# Fitting an antibody to an acyl carrier protein

A glutamate sits on a loop just past the end of a helix in our target, an acyl carrier protein from Pedobacter. Its carboxylate accepts hydrogen bonds from the starting antibody Fv, which also lies against neighboring helices and the target's N-terminal segment.

Target: MPELNNTEIIELLRAKIADHVKIEIDQVDPARNLDEIGLSSLQAVIISGELEDVLEVEIDPMIMFENKTINEVAEKIMQLTNG

Starting design: VH: QVQLQESGPGLVAPSQSLSITCTVSGFSLTFDGDNWVRQPPGKGLEWLGMISYIGSTYYNSALKSRLSISKDNSKSQVFLKMNSLHTDDTARYYCARVFSSTKSYWGQGTTVTVSS VL: DIVLTQSPASLSASVGETVTITCRASGNIGHNLAWYQQKQGKSPQLLVYYADILGDGVPSRFSGSGSGTQYSLKINSLQPDDFGSYYCQHGKRTKTFGGGTKLEIK

A model of the two together, with the target as the first chain:
Amino acid sequence: MPELNNTEIIELLRAKIADHVKIEIDQVDPARNLDEIGLSSLQAVIISGELEDVLEVEIDPMIMFENKTINEVAEKIMQLTNG
Amino acid sequence: QVQLQESGPGLVAPSQSLSITCTVSGFSLTFDGDNWVRQPPGKGLEWLGMISYIGSTYYNSALKSRLSISKDNSKSQVFLKMNSLHTDDTARYYCARVFSSTKSYWGQGTTVTVSS
Amino acid sequence: DIVLTQSPASLSASVGETVTITCRASGNIGHNLAWYQQKQGKSPQLLVYYADILGDGVPSRFSGSGSGTQYSLKINSLQPDDFGSYYCQHGKRTKTFGGGTKLEIK
Repeated sequence: MPELNNTEIIELLRAKIADHVKIEIDQVDPARNLDEIGLSSLQAVIISGELEDVLEVEIDPMIMFENKTINEVAEKIMQLTNG
Repeated sequence: QVQLQESGPGLVAPSQSLSITCTVSGFSLTFDGDNWVRQPPGKGLEWLGMISYIGSTYYNSALKSRLSISKDNSKSQVFLKMNSLHTDDTARYYCARVFSSTKSYWGQGTTVTVSS
Repeated sequence: DIVLTQSPASLSASVGETVTITCRASGNIGHNLAWYQQKQGKSPQLLVYYADILGDGVPSRFSGSGSGTQYSLKINSLQPDDFGSYYCQHGKRTKTFGGGTKLEIK
């Protein structure tokens, strides 16, 4: 399976969040608390499904709720894609 | 903003191969798959296949034996090849990015006529 | 491949009417369904994604509903600009389209 590195996963998350929240991607700080970015629960579920399509792995939507930052979500996703 | 533009041969003889290039420009951080869709004159949309961001390909099962999709990320290009053309392959061919954004992105399409 | 069956294949209605177009999937696709509008000579444009969420800039008189195998697109207060064809599309691995519905305004 093709693998994304940590930076690519962070950029993927930033792009998806920016698109759904309707803000510019440079306003999506990967170290900032996700609650502060304004992502809704529905948006988080939708984004997790879109990530499954891109990464071709199953992703529990709870990953978006159980982690505080994009950096933390990306780390968990790295664990899924690497084993 | 994402823009897609198809480039193809226009007229192709039956039994030959079709090659179409989709050039993607604009915001490069979208991690979308690239889809190929065709529409025969006066008829509906037919999904042909896609290549995912990470390079996996999926094809319409009815056409799979004749299709090949590839890409060159360094050139922001996606390629469609269809072998063994018939006159009923005459259609407008689109590249599109769908199911990965709150918008869909479509090229203008390129018309391919398969005729002797 | 999952087959999407749209009905009706064609529909005529007057300005101001409410119309509903349906899409039935041959297998469960959850919320992975989108609706498109295509006007004569133009590329398709997204109306609804995730079965019931409006795309960017889409008027609120459009709405989608459904899940699983049964989906609907509703157009309230039909406008002359709504003339065209409508397609559903699923996103479950292969992304096939329904057969389309041609909407004609009386």

Every structure and binding outcome here comes from prediction, and none has been measured. H: and L: mark the antibody's heavy and light chains, and unprefixed residues belong to the target. Numbering is sequential along each chain. Each step modifies the working design, the best found so far.

## Step 1: H:S101P

The H:S101P variant is predicted to lose much of its affinity. H:Ser101, in CDR-H3, only grazes Lys16, Asp19 and Glu50, yet with proline the antibody cannot be placed reliably. Proline removes a backbone NH and restricts rotation, so it may distort the loop. Serine stays.

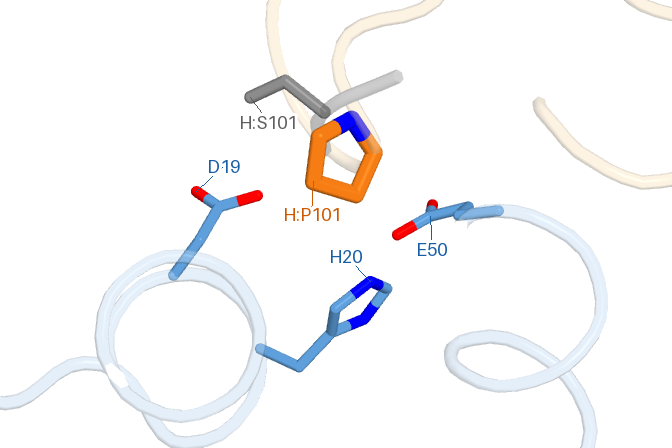
H:S101P is overlaid on the earlier pose, with the old side chain gray, the new one orange, and target Asp19, His20 and Glu50 blue. Only one of the repeated predictions is pictured each time, with dashes for its possible hydrogen bonds; the discussion ignores those that don't recur across predictions.

## Step 2: H:D32E

Predicted binding after H:D32E is worse than that of the working design. H:Asp32, in CDR-H1, makes marginal contact with Lys16, and the glutamate variant has no dependable binding geometry. Since the charge is unchanged, the extra length is the likely difficulty. The replacement is dropped.

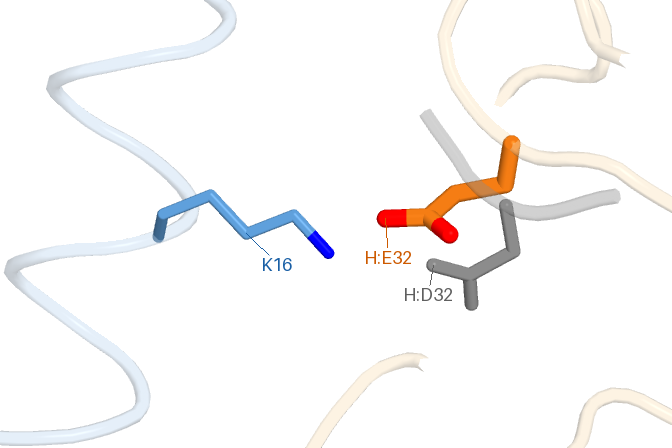
H:D32E is superimposed on the earlier pose beside Lys16.

## Step 3: L:Y49H

Engineered into the working design, L:Y49H loosens modelled binding. The framework residue L:Tyr49 rests against His20, whereas histidine leaves the complex uncertain. A smaller, more polar ring may support this edge of the interface less well, and tyrosine is retained.

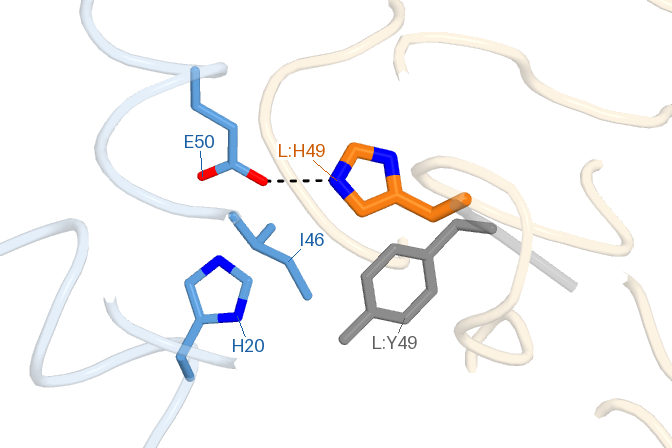
L:Y49H is shown with His20, Ile46 and Glu50.

## Step 4: H:I54L

Computed affinity following H:I54L turns out higher. In CDR-H2, H:Ile54 lies against Pro2, Leu4 and Glu56. Leucine keeps Pro2 and Leu4 but exchanges Glu56 for Leu55. Elsewhere, H:Phe31 reaches Leu4, while H:Thr102 loses its packing against Asp19 and His20.

Leucine branches farther from the backbone than isoleucine, a shape that probably fits this nonpolar patch better. It joins the working design.

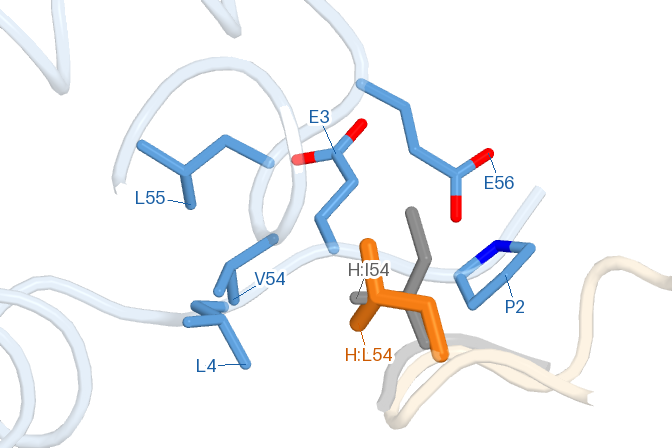
H:I54L is shown among Pro2, Leu4, Leu55 and Glu56.

## Step 5: L:K92R

The L:K92R variant is expected to gain affinity. L:Lys92, in CDR-L3, forms a salt bridge with Glu52. Arginine pairs with Asp53 instead and lies against both it and Gly49. Its flat guanidinium group plausibly suits a helix surface where glycine leaves room beside a carboxylate.

CDR-H3 also rearranges its hydrogen bonds: H:Ser101 gains Glu50, for example, while H:Thr102 loses Lys22. Arginine is carried forward.

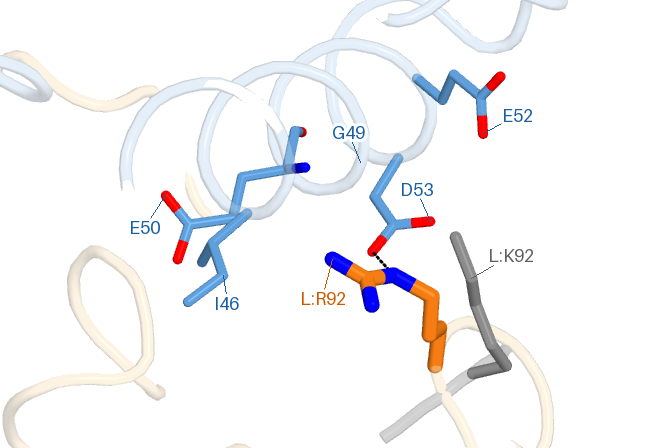
L:K92R appears beside Gly49, Glu52 and Asp53.

## Step 6: H:Y58L

Modelled binding after H:Y58L is worse than that of the working design. H:Tyr58, in CDR-H2, hydrogen-bonds to Glu56, while leucine has no hydroxyl and finds no lasting partner. The antibody shifts, and H:Phe31 loses Leu4 and Glu8. Tyrosine may therefore help set the binding orientation, and it stays.

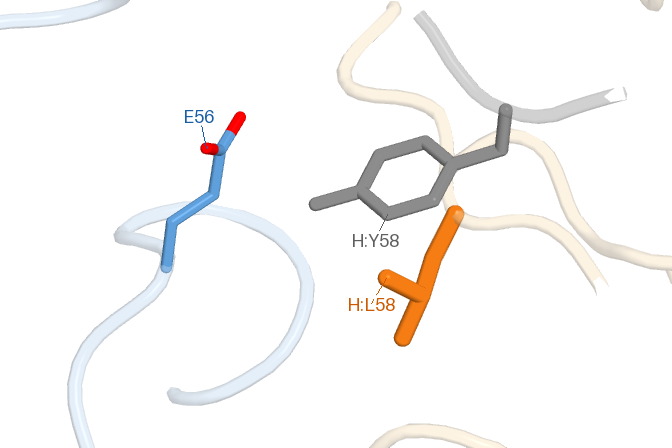
H:Y58L is drawn with Glu56.

## Step 7: H:S56A and L:R92Y

Introduced together, H:S56A and L:R92Y greatly loosen predicted binding. Alanine removes the CDR-H2 hydroxyl that bonds to Glu56, and tyrosine removes the charge that pairs with Asp53. No trustworthy complex emerges, and this step alone cannot divide the loss between them. Both are discarded.

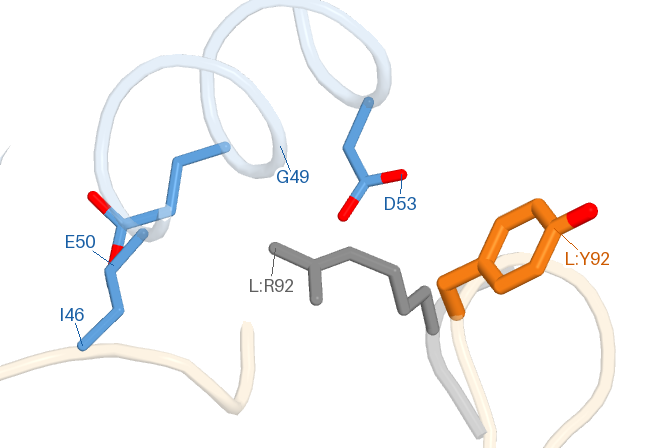
L:R92Y is overlaid on the earlier pose near Gly49, Glu50 and Asp53.

## Step 8: L:R92Y

Predicted affinity following L:R92Y alone turns out far lower. Tyrosine merely brushes Asp53, giving up the salt bridge and the packing against Gly49. H:Ser100 also loses Asp19 and His20.

With lysine, arginine and tyrosine now compared, the position appears to favor a positive charge that can reach Asp53. This replacement could account for the previous loss by itself, so the effect of H:S56A remains unknown. Arginine stays.

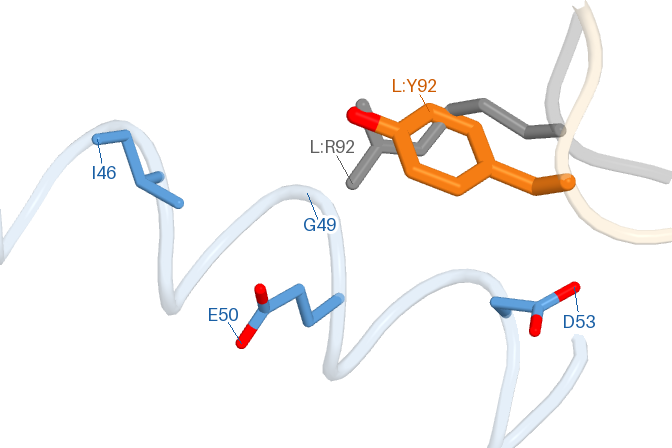
L:R92Y is shown with Ile46, Gly49, Glu50 and Asp53.

## Step 9: H:S101P

Made in the current working design, the H:S101P variant is predicted to lose affinity sharply. H:Ser101 now bonds to Glu50 through both backbone and side chain, and proline again yields no reliable placement. Because proline was also damaging before those bonds formed, loop geometry is the likelier common cause. Serine is kept.

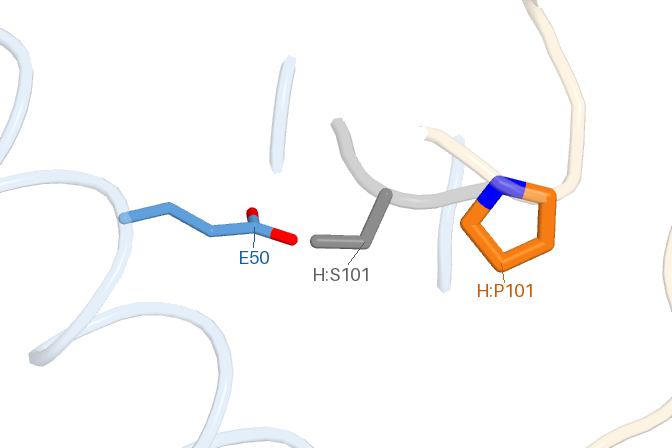
H:S101P is superimposed on the earlier pose beside Glu50.

## Step 10: H:G33S

Computed binding after H:G33S is better than that of the working design. Neither residue at this CDR-H1 position makes sustained contact with the target. Nearby, H:Phe31 gains Glu11 and Val54 while losing Glu8, and H:Tyr53 trades Leu4 for Val54. Serine is less flexible than glycine and may act indirectly by steadying the loop. It is adopted.

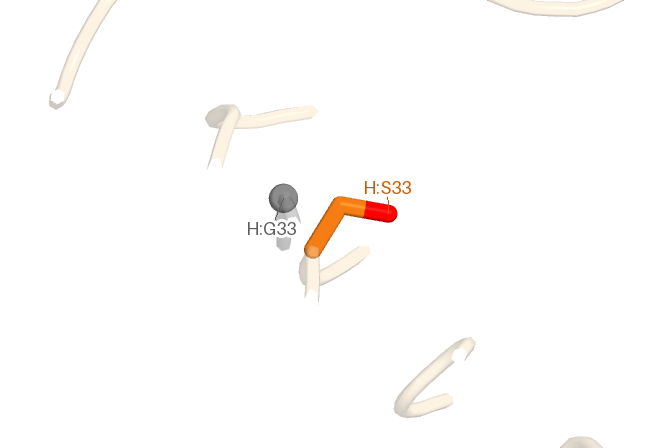
H:G33S is shown with no target residue close enough to draw.

## Step 11: H:F99W and L:T94I

Engineered into the working design, H:F99W and L:T94I tighten predicted binding. H:Phe99, in CDR-H3, rests on Ala15 and Asp19, with a backbone hydrogen bond to Lys16. Tryptophan preserves these and adds packing against Lys16. In CDR-L3, neither L:Thr94 nor L:Ile94 steadily engages the target.

H:Tyr53 and H:Leu54 regain Leu4, and L:Arg93 meets Glu56, although H:Ser100 and H:Thr102 lose hydrogen bonds to Asp19. The larger ring may cover the helix better, but neither replacement is tested alone. Both go forward.

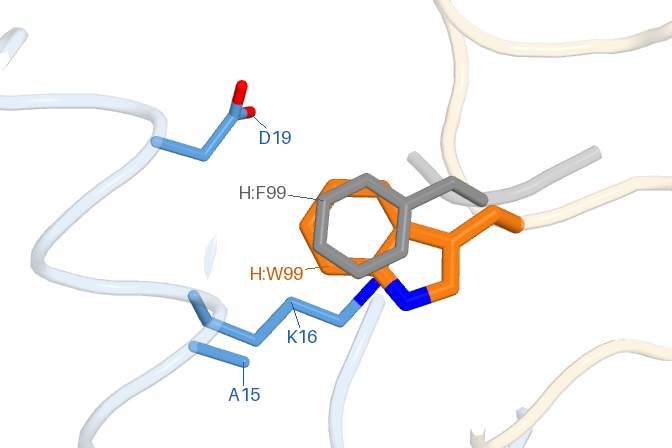
H:F99W appears with Ala15, Lys16 and Asp19.

## Step 12: H:Y53W

Modelled affinity following H:Y53W turns out much lower. H:Tyr53, in CDR-H2, spans Leu4 and Val54, whereas tryptophan holds only Leu4. H:Phe31 loses Glu11 and H:Leu54 loses Leu55, and new CDR-H3 contacts with Asp19 evidently do not compensate. The bulkier ring probably disturbs a closely fitted cluster. Tyrosine remains.

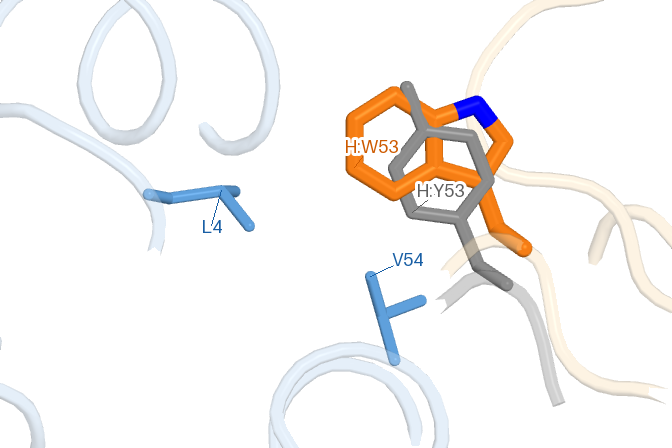
H:Y53W is drawn beside Leu4 and Val54.

## Step 13: H:F31Y

The H:F31Y variant is expected to lose a great deal of affinity. H:Phe31, in CDR-H1, nestles among Leu4, Glu11, Leu12 and Val54. Tyrosine keeps all but Glu11, while H:Tyr53 loses Val54 and H:Leu54 loses Leu4. A hydroxyl is costly to bury without a partner, which may explain the poor fit in this largely nonpolar spot. Phenylalanine stays.

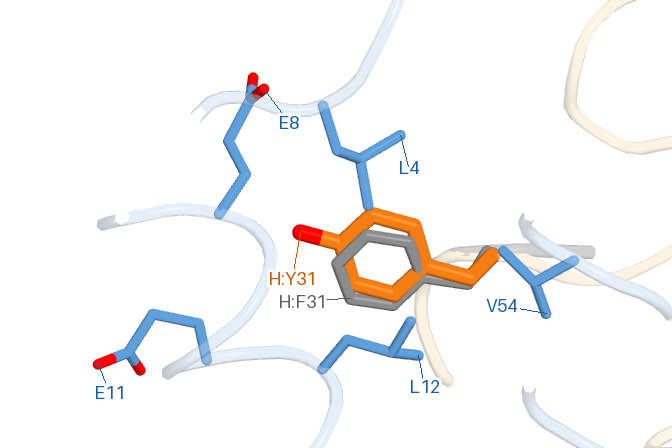
H:F31Y is shown among Leu4, Glu8, Glu11, Leu12 and Val54.

## Step 14: L:R93S

Predicted binding after L:R93S is far worse than that of the working design. L:Arg93, in CDR-L3, lies against Glu56, and the serine variant cannot be positioned with confidence. Arginine's reach and charge probably both matter beside this acidic stretch, even without a salt bridge. It is retained.

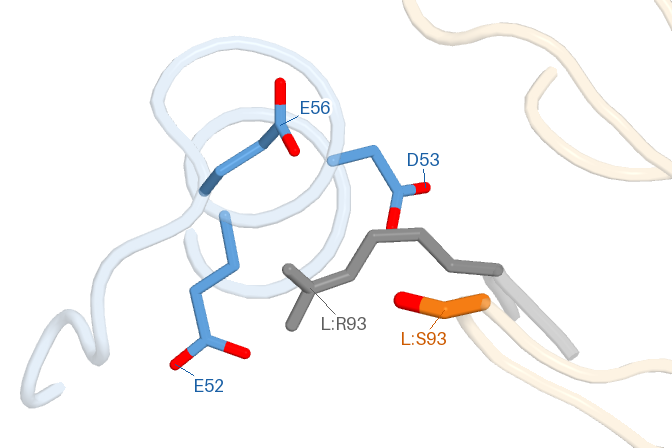
L:R93S is overlaid on the earlier pose near Glu52, Asp53 and Glu56.

## Step 15: H:S104Q

Built into the working design, H:S104Q tightens computed binding. Neither serine nor glutamine at this CDR-H3 position holds a persistent target contact, so the contacts do not explain the gain. Glutamine is carried forward.

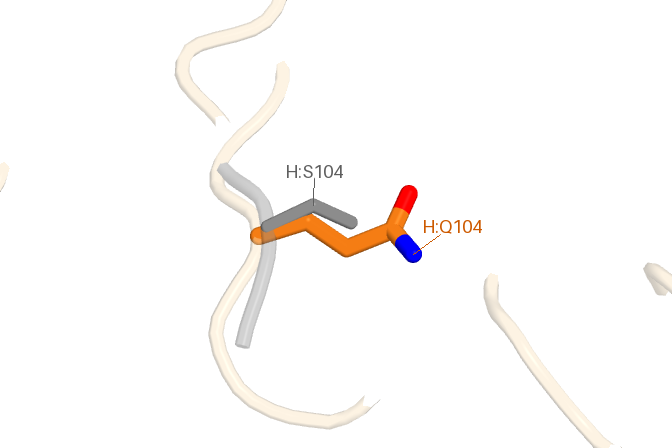
H:S104Q appears with no target residue near enough to include.

## Step 16: H:L54G

Predicted affinity following H:L54G turns out lower. H:Leu54 covers Pro2, Glu3, Leu4 and Leu55, whereas glycine only skims Pro2 and Glu56. H:Phe31 also loses Glu11. Leucine's advantage over both isoleucine and glycine suggests that shape and nonpolar bulk each count here. Leucine stays.

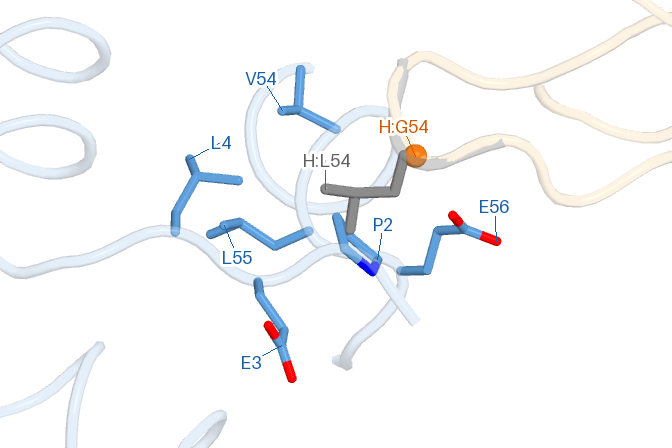
H:L54G is shown with Pro2, Glu3, Leu4, Leu55 and Glu56.

## The resulting design

The best design combines H:G33S, H:I54L, H:F99W, H:S104Q, L:K92R and L:T94I. It is predicted to bind far better than the starting antibody, and its interface is modelled with confidence.

Final design: VH: QVQLQESGPGLVAPSQSLSITCTVSGFSLTFDSDNWVRQPPGKGLEWLGMISYLGSTYYNSALKSRLSISKDNSKSQVFLKMNSLHTDDTARYYCARVWSSTKQYWGQGTTVTVSS VL: DIVLTQSPASLSASVGETVTITCRASGNIGHNLAWYQQKQGKSPQLLVYYADILGDGVPSRFSGSGSGTQYSLKINSLQPDDFGSYYCQHGRRIKTFGGGTKLEIK

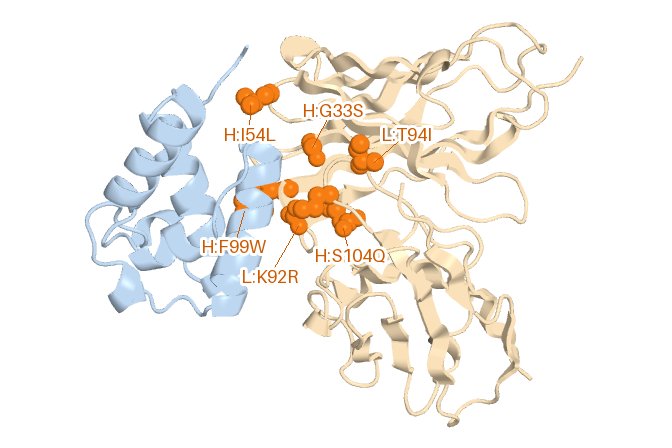
The whole final complex shows the target in pale blue and the antibody in pale orange, with side chains that differ from the start as orange spheres.

## What this target wants

The predictions favor a closely fitted hydrophobic cluster around Leu4, with phenylalanine at H:31, tyrosine at H:53 and leucine at H:54. Tryptophan at H:99, tested only alongside L:T94I, covers Ala15, Lys16 and Asp19, while L:Tyr50 and L:Ile53 rest on Leu42.

Against the acidic residues, they favor hydrogen-bond donors and positive charge. H:Ser52, H:Ser56 and H:Tyr58 present hydroxyls to Glu56, arginines at L:92 and L:93 face Asp53 and Glu56, and H:Lys103 pairs with Asp19. Away from direct contact, serine at H:33 and glutamine at H:104 are preferred.

The predictions argue against proline at H:101, a longer acid at H:32 and histidine at L:49. They also disfavor removing either CDR-L3 arginine or H:Tyr58, and disturbing the hydrophobic cluster with a hydroxyl at H:31, a larger ring at H:53 or glycine at H:54.